The target is a DUF5348 domain-containing protein from Paenibacillaceae, whose residues are written without a prefix: MKSPKTTKATFILKYDNGIDRWGYPLDNEDWSKDYFHCGDVFLLKIGEQMLKCHIEMDNDWYIISGNQRFRLHPREHYEIIIL

The starting antibody Fv has a heavy (H:) and a light (L:) chain, each numbered sequentially: VH: EVQLVQSGPELKKPGASVKVSCKASGYLFTDSLINWVRQAPGQGLEWMGWIKARTGKTTYADDFKGRFVFSLDTSVSTAYLQISSLKAEDTAVYYCERRPGPRNWGQGTLVTVSS VL: DIQVTQSPSSLSASVGDRVTITCITSTDVDDYLNWYQQKPGKVPKLLISGADILKPGVPSRFSGSGSGTDFTLTISSLQPEDVATYYCLQRDFSTSTFGQGTKVEIK

Here is the predicted structure of the unmutated complex.
Amino acid sequence: MKSPKTTKATFILKYDNGIDRWGYPLDNEDWSKDYFHCGDVFLLKIGEQMLKCHIEMDNDWYIISGNQRFRLHPREHYEIIIL
Amino acid sequence: EVQLVQSGPELKKPGASVKVSCKASGYLFTDSLINWVRQAPGQGLEWMGWIKARTGKTTYADDFKGRFVFSLDTSVSTAYLQISSLKAEDTAVYYCERRPGPRNWGQGTLVTVSS
Amino acid sequence: DIQVTQSPSSLSASVGDRVTITCITSTDVDDYLNWYQQKPGKVPKLLISGADILKPGVPSRFSGSGSGTDFTLTISSLQPEDVATYYCLQRDFSTSTFGQGTKVEIK
Repeated sequence: MKSPKTTKATFILKYDNGIDRWGYPLDNEDWSKDYFHCGDVFLLKIGEQMLKCHIEMDNDWYIISGNQRFRLHPREHYEIIIL
Repeated sequence: EVQLVQSGPELKKPGASVKVSCKASGYLFTDSLINWVRQAPGQGLEWMGWIKARTGKTTYADDFKGRFVFSLDTSVSTAYLQISSLKAEDTAVYYCERRPGPRNWGQGTLVTVSS
Repeated sequence: DIQVTQSPSSLSASVGDRVTITCITSTDVDDYLNWYQQKPGKVPKLLISGADILKPGVPSRFSGSGSGTDFTLTISSLQPEDVATYYCLQRDFSTSTFGQGTKVEIK
């Protein structure tokens, strides 16, 4: 018997250096049509856990979960689930 | 294409005030962070601070807390820098810079303060 | 505010030379450091973000390296069009600080 798992698609959050925004690829050659804007919400995958967060930008792009904030590093890729 | 167009040069006497404008076009203004940067003649760049168009939240560098005020008019997609009690040392070019985006600088506004 | 010390303040080199410019920050800023180029009479241009991410359209002879407190901008083969003043900018969450600049000239 398999444990229940989320059926929502997992995407790879990546920095688009050309437009200075975070987004995720939909297929081999396309990005999502809706790059993230300040205030947008998603789940960030950390191991087997999912962290609900929203994205913001001051000097750098970062995410907020609760009262904690974390810089997004442009060279890193993050696993996310779109809500 | 995103563009930032700043107001023209200003010649002021010490003690006066000035308001520099930075008008944005070609994008959603409320999805912006506007930096202000100063460059005195023959000198380097100085970061002054920023204002978030979405919230109006501001941050100022230590040397620019006081006489320097950032503001917005979202109905005309414009950010403003107001400098009160002008001093000769305020003579500089003032730039606005917008994020996010690949082309982010206004052309600069020369403010000259002389007696 | 974080202090940023850029060196040298100026340099003169021949076309084809390798040029290195350094920035040292007063505290660990991870990789949140940008490099800008400003040609005389022009607005600054962002060359490199995040210490080593080359912006689109910037020639590949430019590169950045470093993390923490020590950062370097390198021009692998100086060209005449590279005559400019170069600035690093430290970007903390809420504040930024420019280095004092490095003027690059051709001999």

All structures and binding outcomes here come from a prediction model, not from measurement.

The first candidate, L:Tyr32Thr with L:Ile53Met, is predicted to be beneficial. In CDR-L1, the tyrosine lies against the target's Asp60 and Arg71, which the smaller threonine only grazes. In CDR-L2, methionine keeps the isoleucine's contacts with Asn17, Pro74 and Arg75 and also reaches Tyr15. A long, flexible side chain may suit that partly nonpolar patch, though neither mutation is tested alone. This becomes the best design so far.

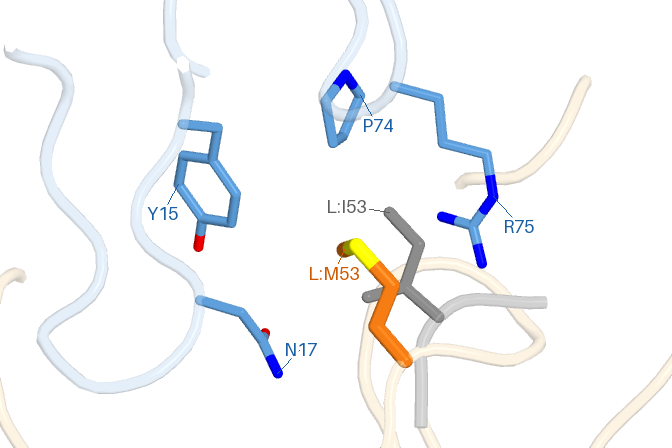
L:Ile53Met beside Tyr15, Asn17, Pro74 and Arg75, with the old side chain gray, the new one orange and target residues blue. The close-ups each come from a single predicted structure, whose polar contacts are dashed; some don't hold up in repeat predictions, and the text doesn't count them.

Adding H:Arg54Val, L:Met53Phe and L:Phe93Ser is expected to hurt badly. The model cannot place this antibody reliably, so only the old contacts offer clues. The mutations remove an arginine that pairs with Glu56, the methionine beside Tyr15, and a ring that rests against Arg69 and Arg71. Any of these could matter, and none of the mutations is kept.

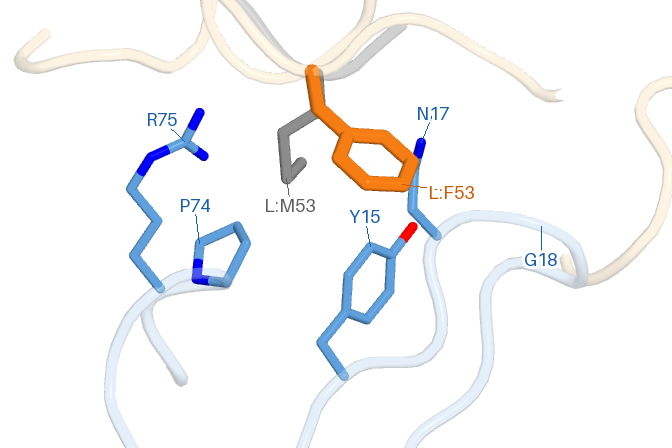
L:Met53Phe laid onto the earlier pose, near Tyr15, Asn17, Pro74 and Arg75.

With H:Asp31Asn and H:Pro102Leu, the antibody is less likely to bind, by the model. The asparagine in CDR-H1 hydrogen-bonds to His37 but has no charge to sustain the salt bridge with Arg21. That loss may outweigh the leucine's new contact with Gly18. Both mutations are dropped.

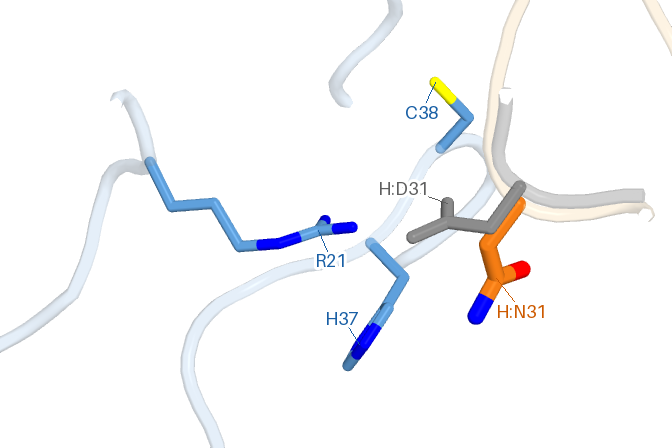
H:Asp31Asn with Arg21, His37 and Cys38.

The pair H:Pro100Glu and L:Asp30His is predicted to be deleterious and is set aside. The CDR-H3 proline nestles among Asp20, Arg21, Met57 and Trp61. Glutamate gains a salt bridge to Arg21 but loses Asp20 and Trp61, so shape may count for more than charge here. The histidine also gives up L:Asp30's salt bridge to Arg71 and hydrogen bond to His73.

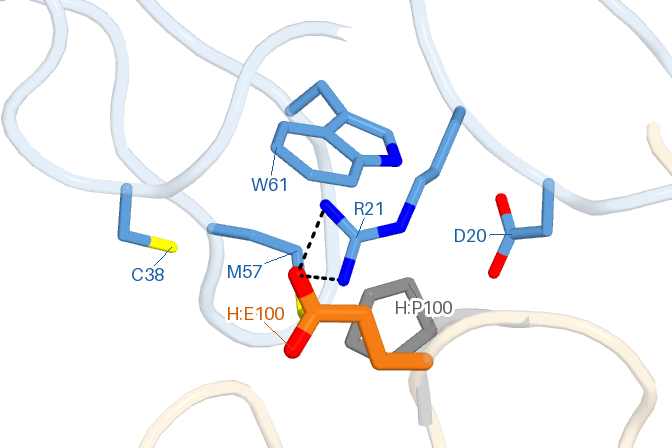
H:Pro100Glu among Asp20, Arg21, Met57 and Trp61.

Next, H:Asp31Thr with L:Thr95Gln is expected to hurt and is not retained. L:Gln95 bonds to Asn59 through its backbone, just as the threonine does. H:Thr31 still touches His37 but cannot pair with Arg21. Asparagine at this position has the same shortcoming, which suggests that the negative charge is useful.

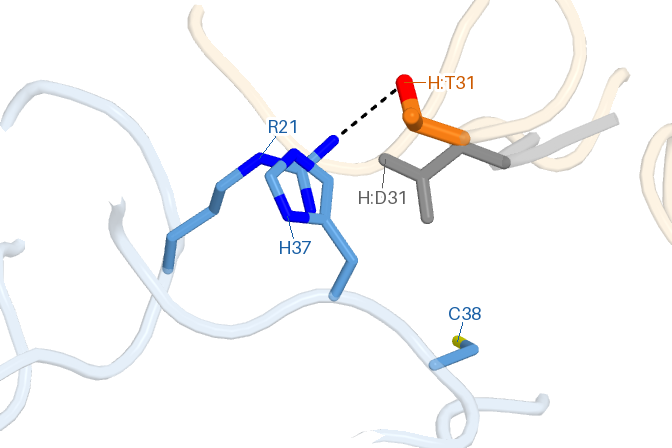
H:Asp31Thr beside Arg21, His37 and Cys38.

The candidate carrying L:Ser49Ala, L:Leu54Asn and L:Pro56Trp is less likely to bind, according to the model. The backbone bond from L:Asn54 to Asn17 persists, but alanine lacks the hydroxyl with which the framework serine holds that same residue. The bulky tryptophan finds no lasting partner where proline touches Gly18. A looser hold on this target loop is a plausible cause, and the best design so far stands.

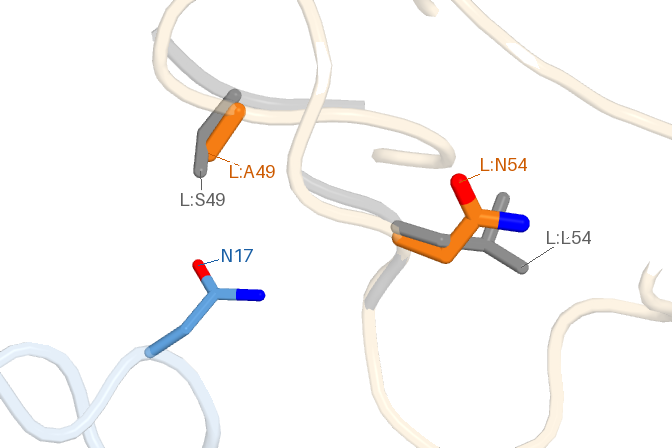
L:Leu54Asn and L:Ser49Ala around Asn17.

Together, H:Leu33Thr, H:Lys52Thr and L:Leu54Thr are predicted to be beneficial. Where H:Leu33 simply leans on Met57 and Asp58, threonine hydrogen-bonds to their backbone. Shortening H:Lys52 costs its salt bridge to Glu56 and its bond to the Met57 backbone, but H:Lys57 now pairs with Asp58. L:Thr54 keeps the backbone bond to Asn17. Small polar residues may fit better where the target's strand runs into a loop, although the credit cannot be divided. All three are carried forward.

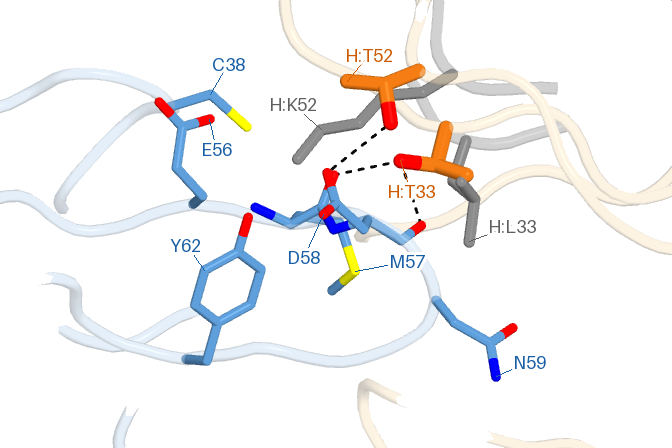
H:Leu33Thr and H:Lys52Thr along Glu56, Met57, Asp58 and Asn59.

The combination of H:Pro100Ile, H:Gly101Arg and L:Thr54Leu is predicted to be strongly deleterious and is discarded. No dependable binding pose emerges. The light-chain leucine is tolerated in earlier designs, so suspicion falls on CDR-H3, where a rigid proline and a tiny glycine may let the loop fit closely around Asp20.

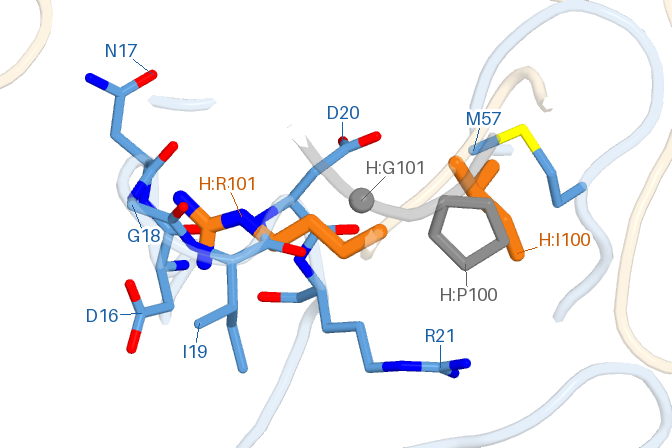
H:Pro100Ile and H:Gly101Arg superimposed on the earlier pose, near Ile19, Asp20, Arg21 and Met57.

H:Arg99His with L:Thr32Lys makes binding far less likely, by the model. The CDR-H3 arginine bridges Asp20 and Asp60, touches Met57 and bonds to the Asn59 backbone. Histidine, shorter and mostly uncharged, instead meets Asp16 and Gly18 in a shifted pose. The lysine loses threonine's contact with Arg71, perhaps through charge repulsion. Neither mutation is kept.

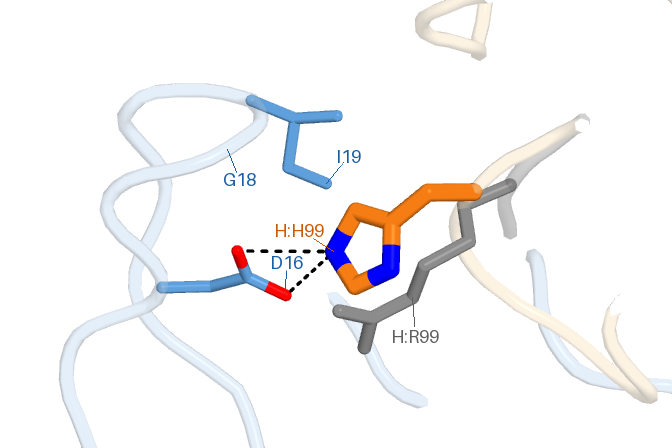
H:Arg99His near Asp16, Gly18 and Ile19, with the earlier binder laid onto the new pose.

The CDR-H3 mutations H:Arg98Gln and H:Arg103Gly are expected to help. Neither new residue makes a lasting target contact, nor does H:Arg103. H:Arg98, however, sits close to the target's Arg21, so relief of repulsion between positive charges is a reasonable explanation. H:Asp31 also settles against Arg21, while H:Thr33 moves its hydrogen bonding to the Asn59 backbone. This is now the best design so far.

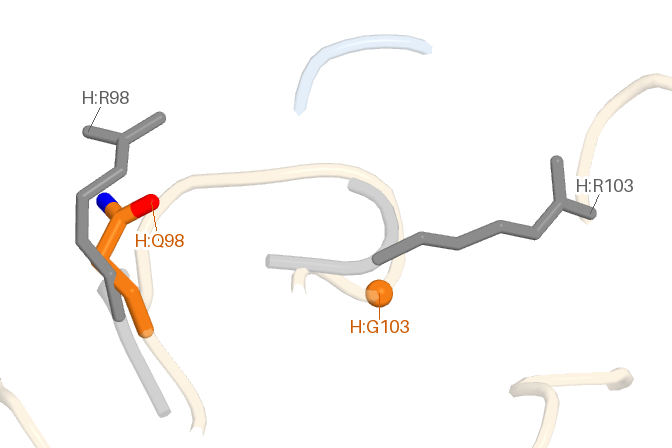
H:Arg98Gln and H:Arg103Gly, with no target residue near enough to draw.

Introducing H:Pro100Val and H:Gly101Ala is predicted to be deleterious, so both are dropped. Alanine engages Ile19 in place of glycine's backbone bond to Asp20. Valine only brushes Arg21 and leaves Asp20, Met57 and Trp61. A nonpolar side chain of similar size apparently does not reproduce the fit of the proline ring.

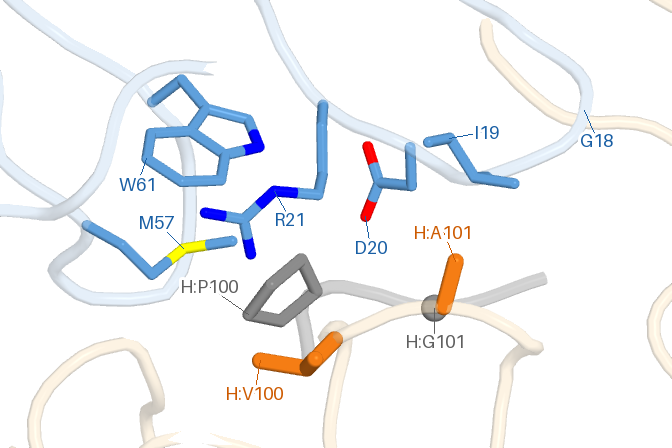
H:Pro100Val and H:Gly101Ala with Ile19, Asp20, Arg21, Met57 and Trp61.

The candidate with H:Arg99Ile and L:Asp92Asn is less likely to bind in the model and is not adopted. L:Asn92 preserves the backbone bond to Asn59. Isoleucine still touches Met57 but cannot form arginine's salt bridges with Asp20 and Asp60, which seems the likelier source of the decline.

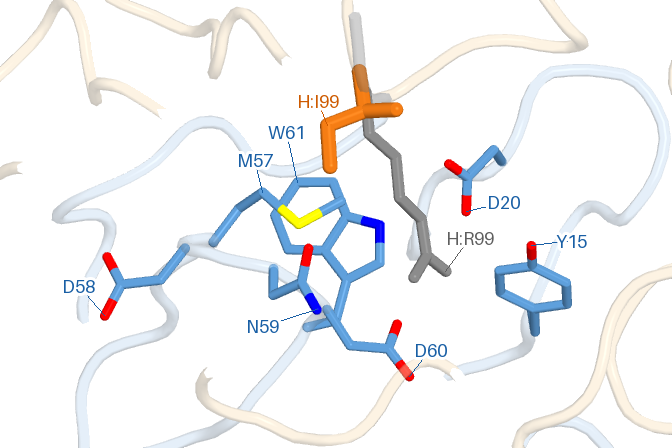
H:Arg99Ile among Asp20, Met57, Asn59 and Asp60.

Combining H:Arg99His, L:Asp31Gly and L:Ser94Gly is expected to hurt. This time histidine hydrogen-bonds to Asp20 and touches Met57, but the arginine's salt bridges are again absent. L:Gly31 forfeits the aspartate's pairing with Arg71 and Arg75, while neither L:Ser94 nor its replacement has a steady partner. Lost charge pairing on either chain could be responsible, and the best design so far is unchanged.

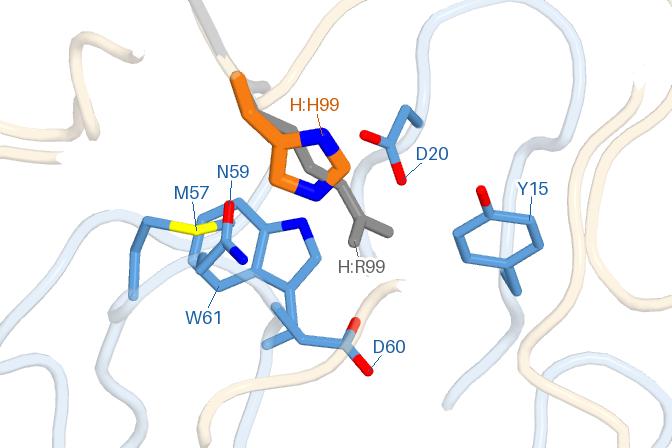
H:Arg99His beside Asp20, Met57, Asn59 and Asp60.

H:Gly101Leu plus L:Asp31Glu is predicted to be deleterious and is left out. Leucine retains the backbone bond to Asp20. Glutamate still pairs with Arg71 and touches Pro74, but it loses Arg75, hinting that the acid's length matters as well as its charge. Replacing glycine might also strain CDR-H3, though the contacts do not show this.

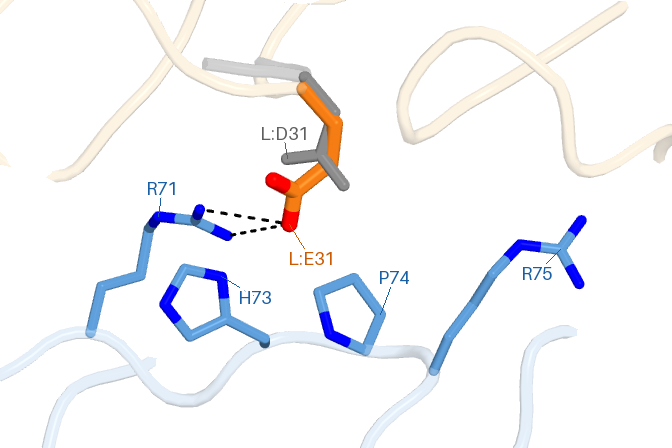
L:Asp31Glu with Arg71, His73, Pro74 and Arg75.

By the model, L:Ser49Thr, L:Arg91Ile and L:Asp92Trp together make binding less likely. Threonine conserves the hydrogen bond to Asn17. In CDR-L3, however, isoleucine loses the arginine's bond and close contact with Asn59, and tryptophan loses the backbone bond to it. This polar loop residue seems poorly served by hydrophobic neighbours. The candidate is set aside.

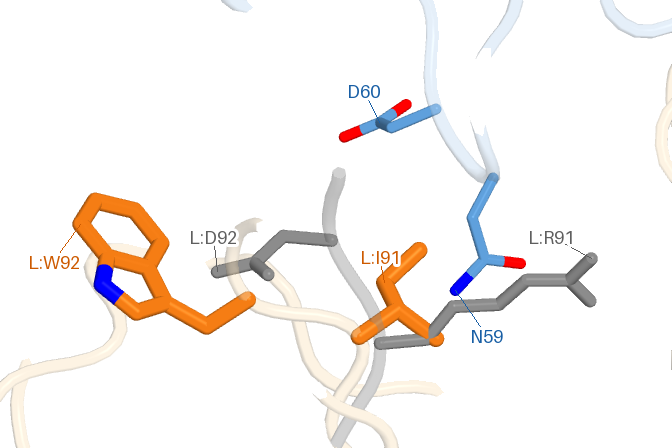
L:Arg91Ile and L:Asp92Trp near Asn59 and Asp60.

The set H:Leu28Phe, H:Thr33Asn and H:Thr52Lys is expected to hurt and is not kept. Phenylalanine scarcely reaches His37, which leucine rests against, and asparagine bonds to the backbone of Met57 and Asp58 instead of Asn59. H:Trp50 also loses its hydrogen bond to Asp58. Yet the restored lysine gains salt bridges to Glu56 and Asp58, so the contacts do not clearly explain the result.

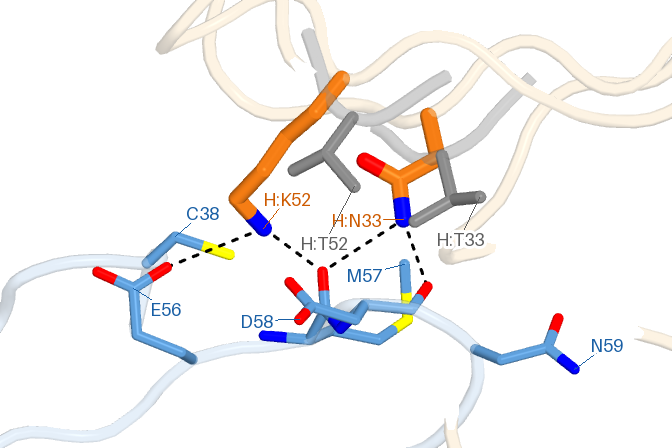
H:Thr33Asn and H:Thr52Lys beside Glu56, Met57, Asp58 and Asn59.

A candidate with L:Gly50Tyr, L:Asp52Pro and L:Phe93Gln is predicted to be roughly neutral. Tyrosine adds contacts with Tyr15 and Pro74 and a hydrogen bond to Asp60. Proline touches Arg75 but loses the salt bridge to it. Glutamine keeps Tyr62 and gains a backbone bond with Asn59, while giving up Asp58, Asp60, Arg69 and Arg71. Gains and losses may cancel, and the mutations are not carried forward.

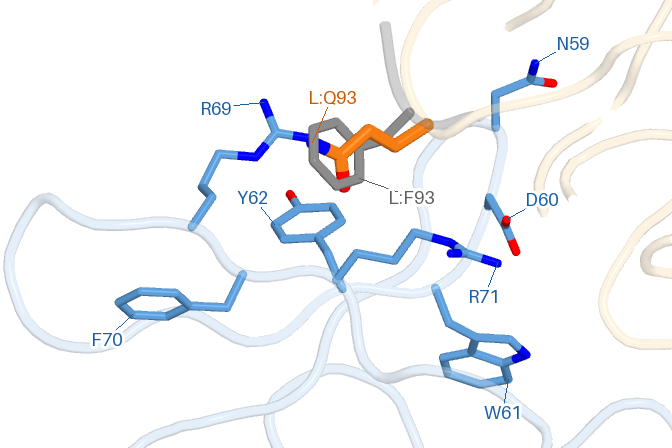
L:Phe93Gln with Asn59, Asp60, Tyr62, Arg69 and Arg71.

The best design overall carries H:Leu33Thr, H:Lys52Thr, H:Arg98Gln, H:Arg103Gly, L:Tyr32Thr, L:Ile53Met and L:Leu54Thr. By the model, it is far more likely to bind than the starting antibody, and its interface is predicted with confidence.

Its sequence is: VH: EVQLVQSGPELKKPGASVKVSCKASGYLFTDSTINWVRQAPGQGLEWMGWITARTGKTTYADDFKGRFVFSLDTSVSTAYLQISSLKAEDTAVYYCEQRPGPGNWGQGTLVTVSS VL: DIQVTQSPSSLSASVGDRVTITCITSTDVDDTLNWYQQKPGKVPKLLISGADMTKPGVPSRFSGSGSGTDFTLTISSLQPEDVATYYCLQRDFSTSTFGQGTKVEIK

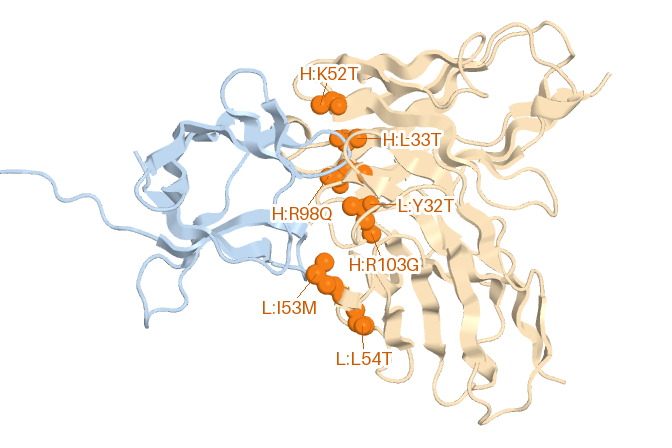
The whole final complex, with the target pale blue, the binder pale orange and side chains that differ from the start as orange spheres.

Against this target, the predictions favor a CDR-H3 in which the long, positive H:Arg99 spans Asp20 and Asp60, while the compact H:Pro100, followed by glycine, fits against Arg21, Met57 and Trp61. Around it they favor short acids facing the target's arginines: H:Asp31 at Arg21, L:Asp30 at Arg71, and L:Asp31 at Arg71 and Arg75. The loop at Asp58 and Asn59 appears to want hydrogen-bonding partners such as H:Thr33, H:Trp50, H:Thr52 and L:Arg91. Toward the other side, a hydroxyl like that of L:Ser49 suits Asn17, and the flexible, nonpolar L:Met53 suits Tyr15 and Pro74.

Because every candidate combines mutations, these preferences remain inferences. The predictions argue against positive charge beside Arg21, replacing H:Arg99 or H:Pro100, and trading the polar contacts with Asn59 for hydrophobic bulk. They also suggest that a new salt bridge is no assurance of improvement when close contacts are lost along with it.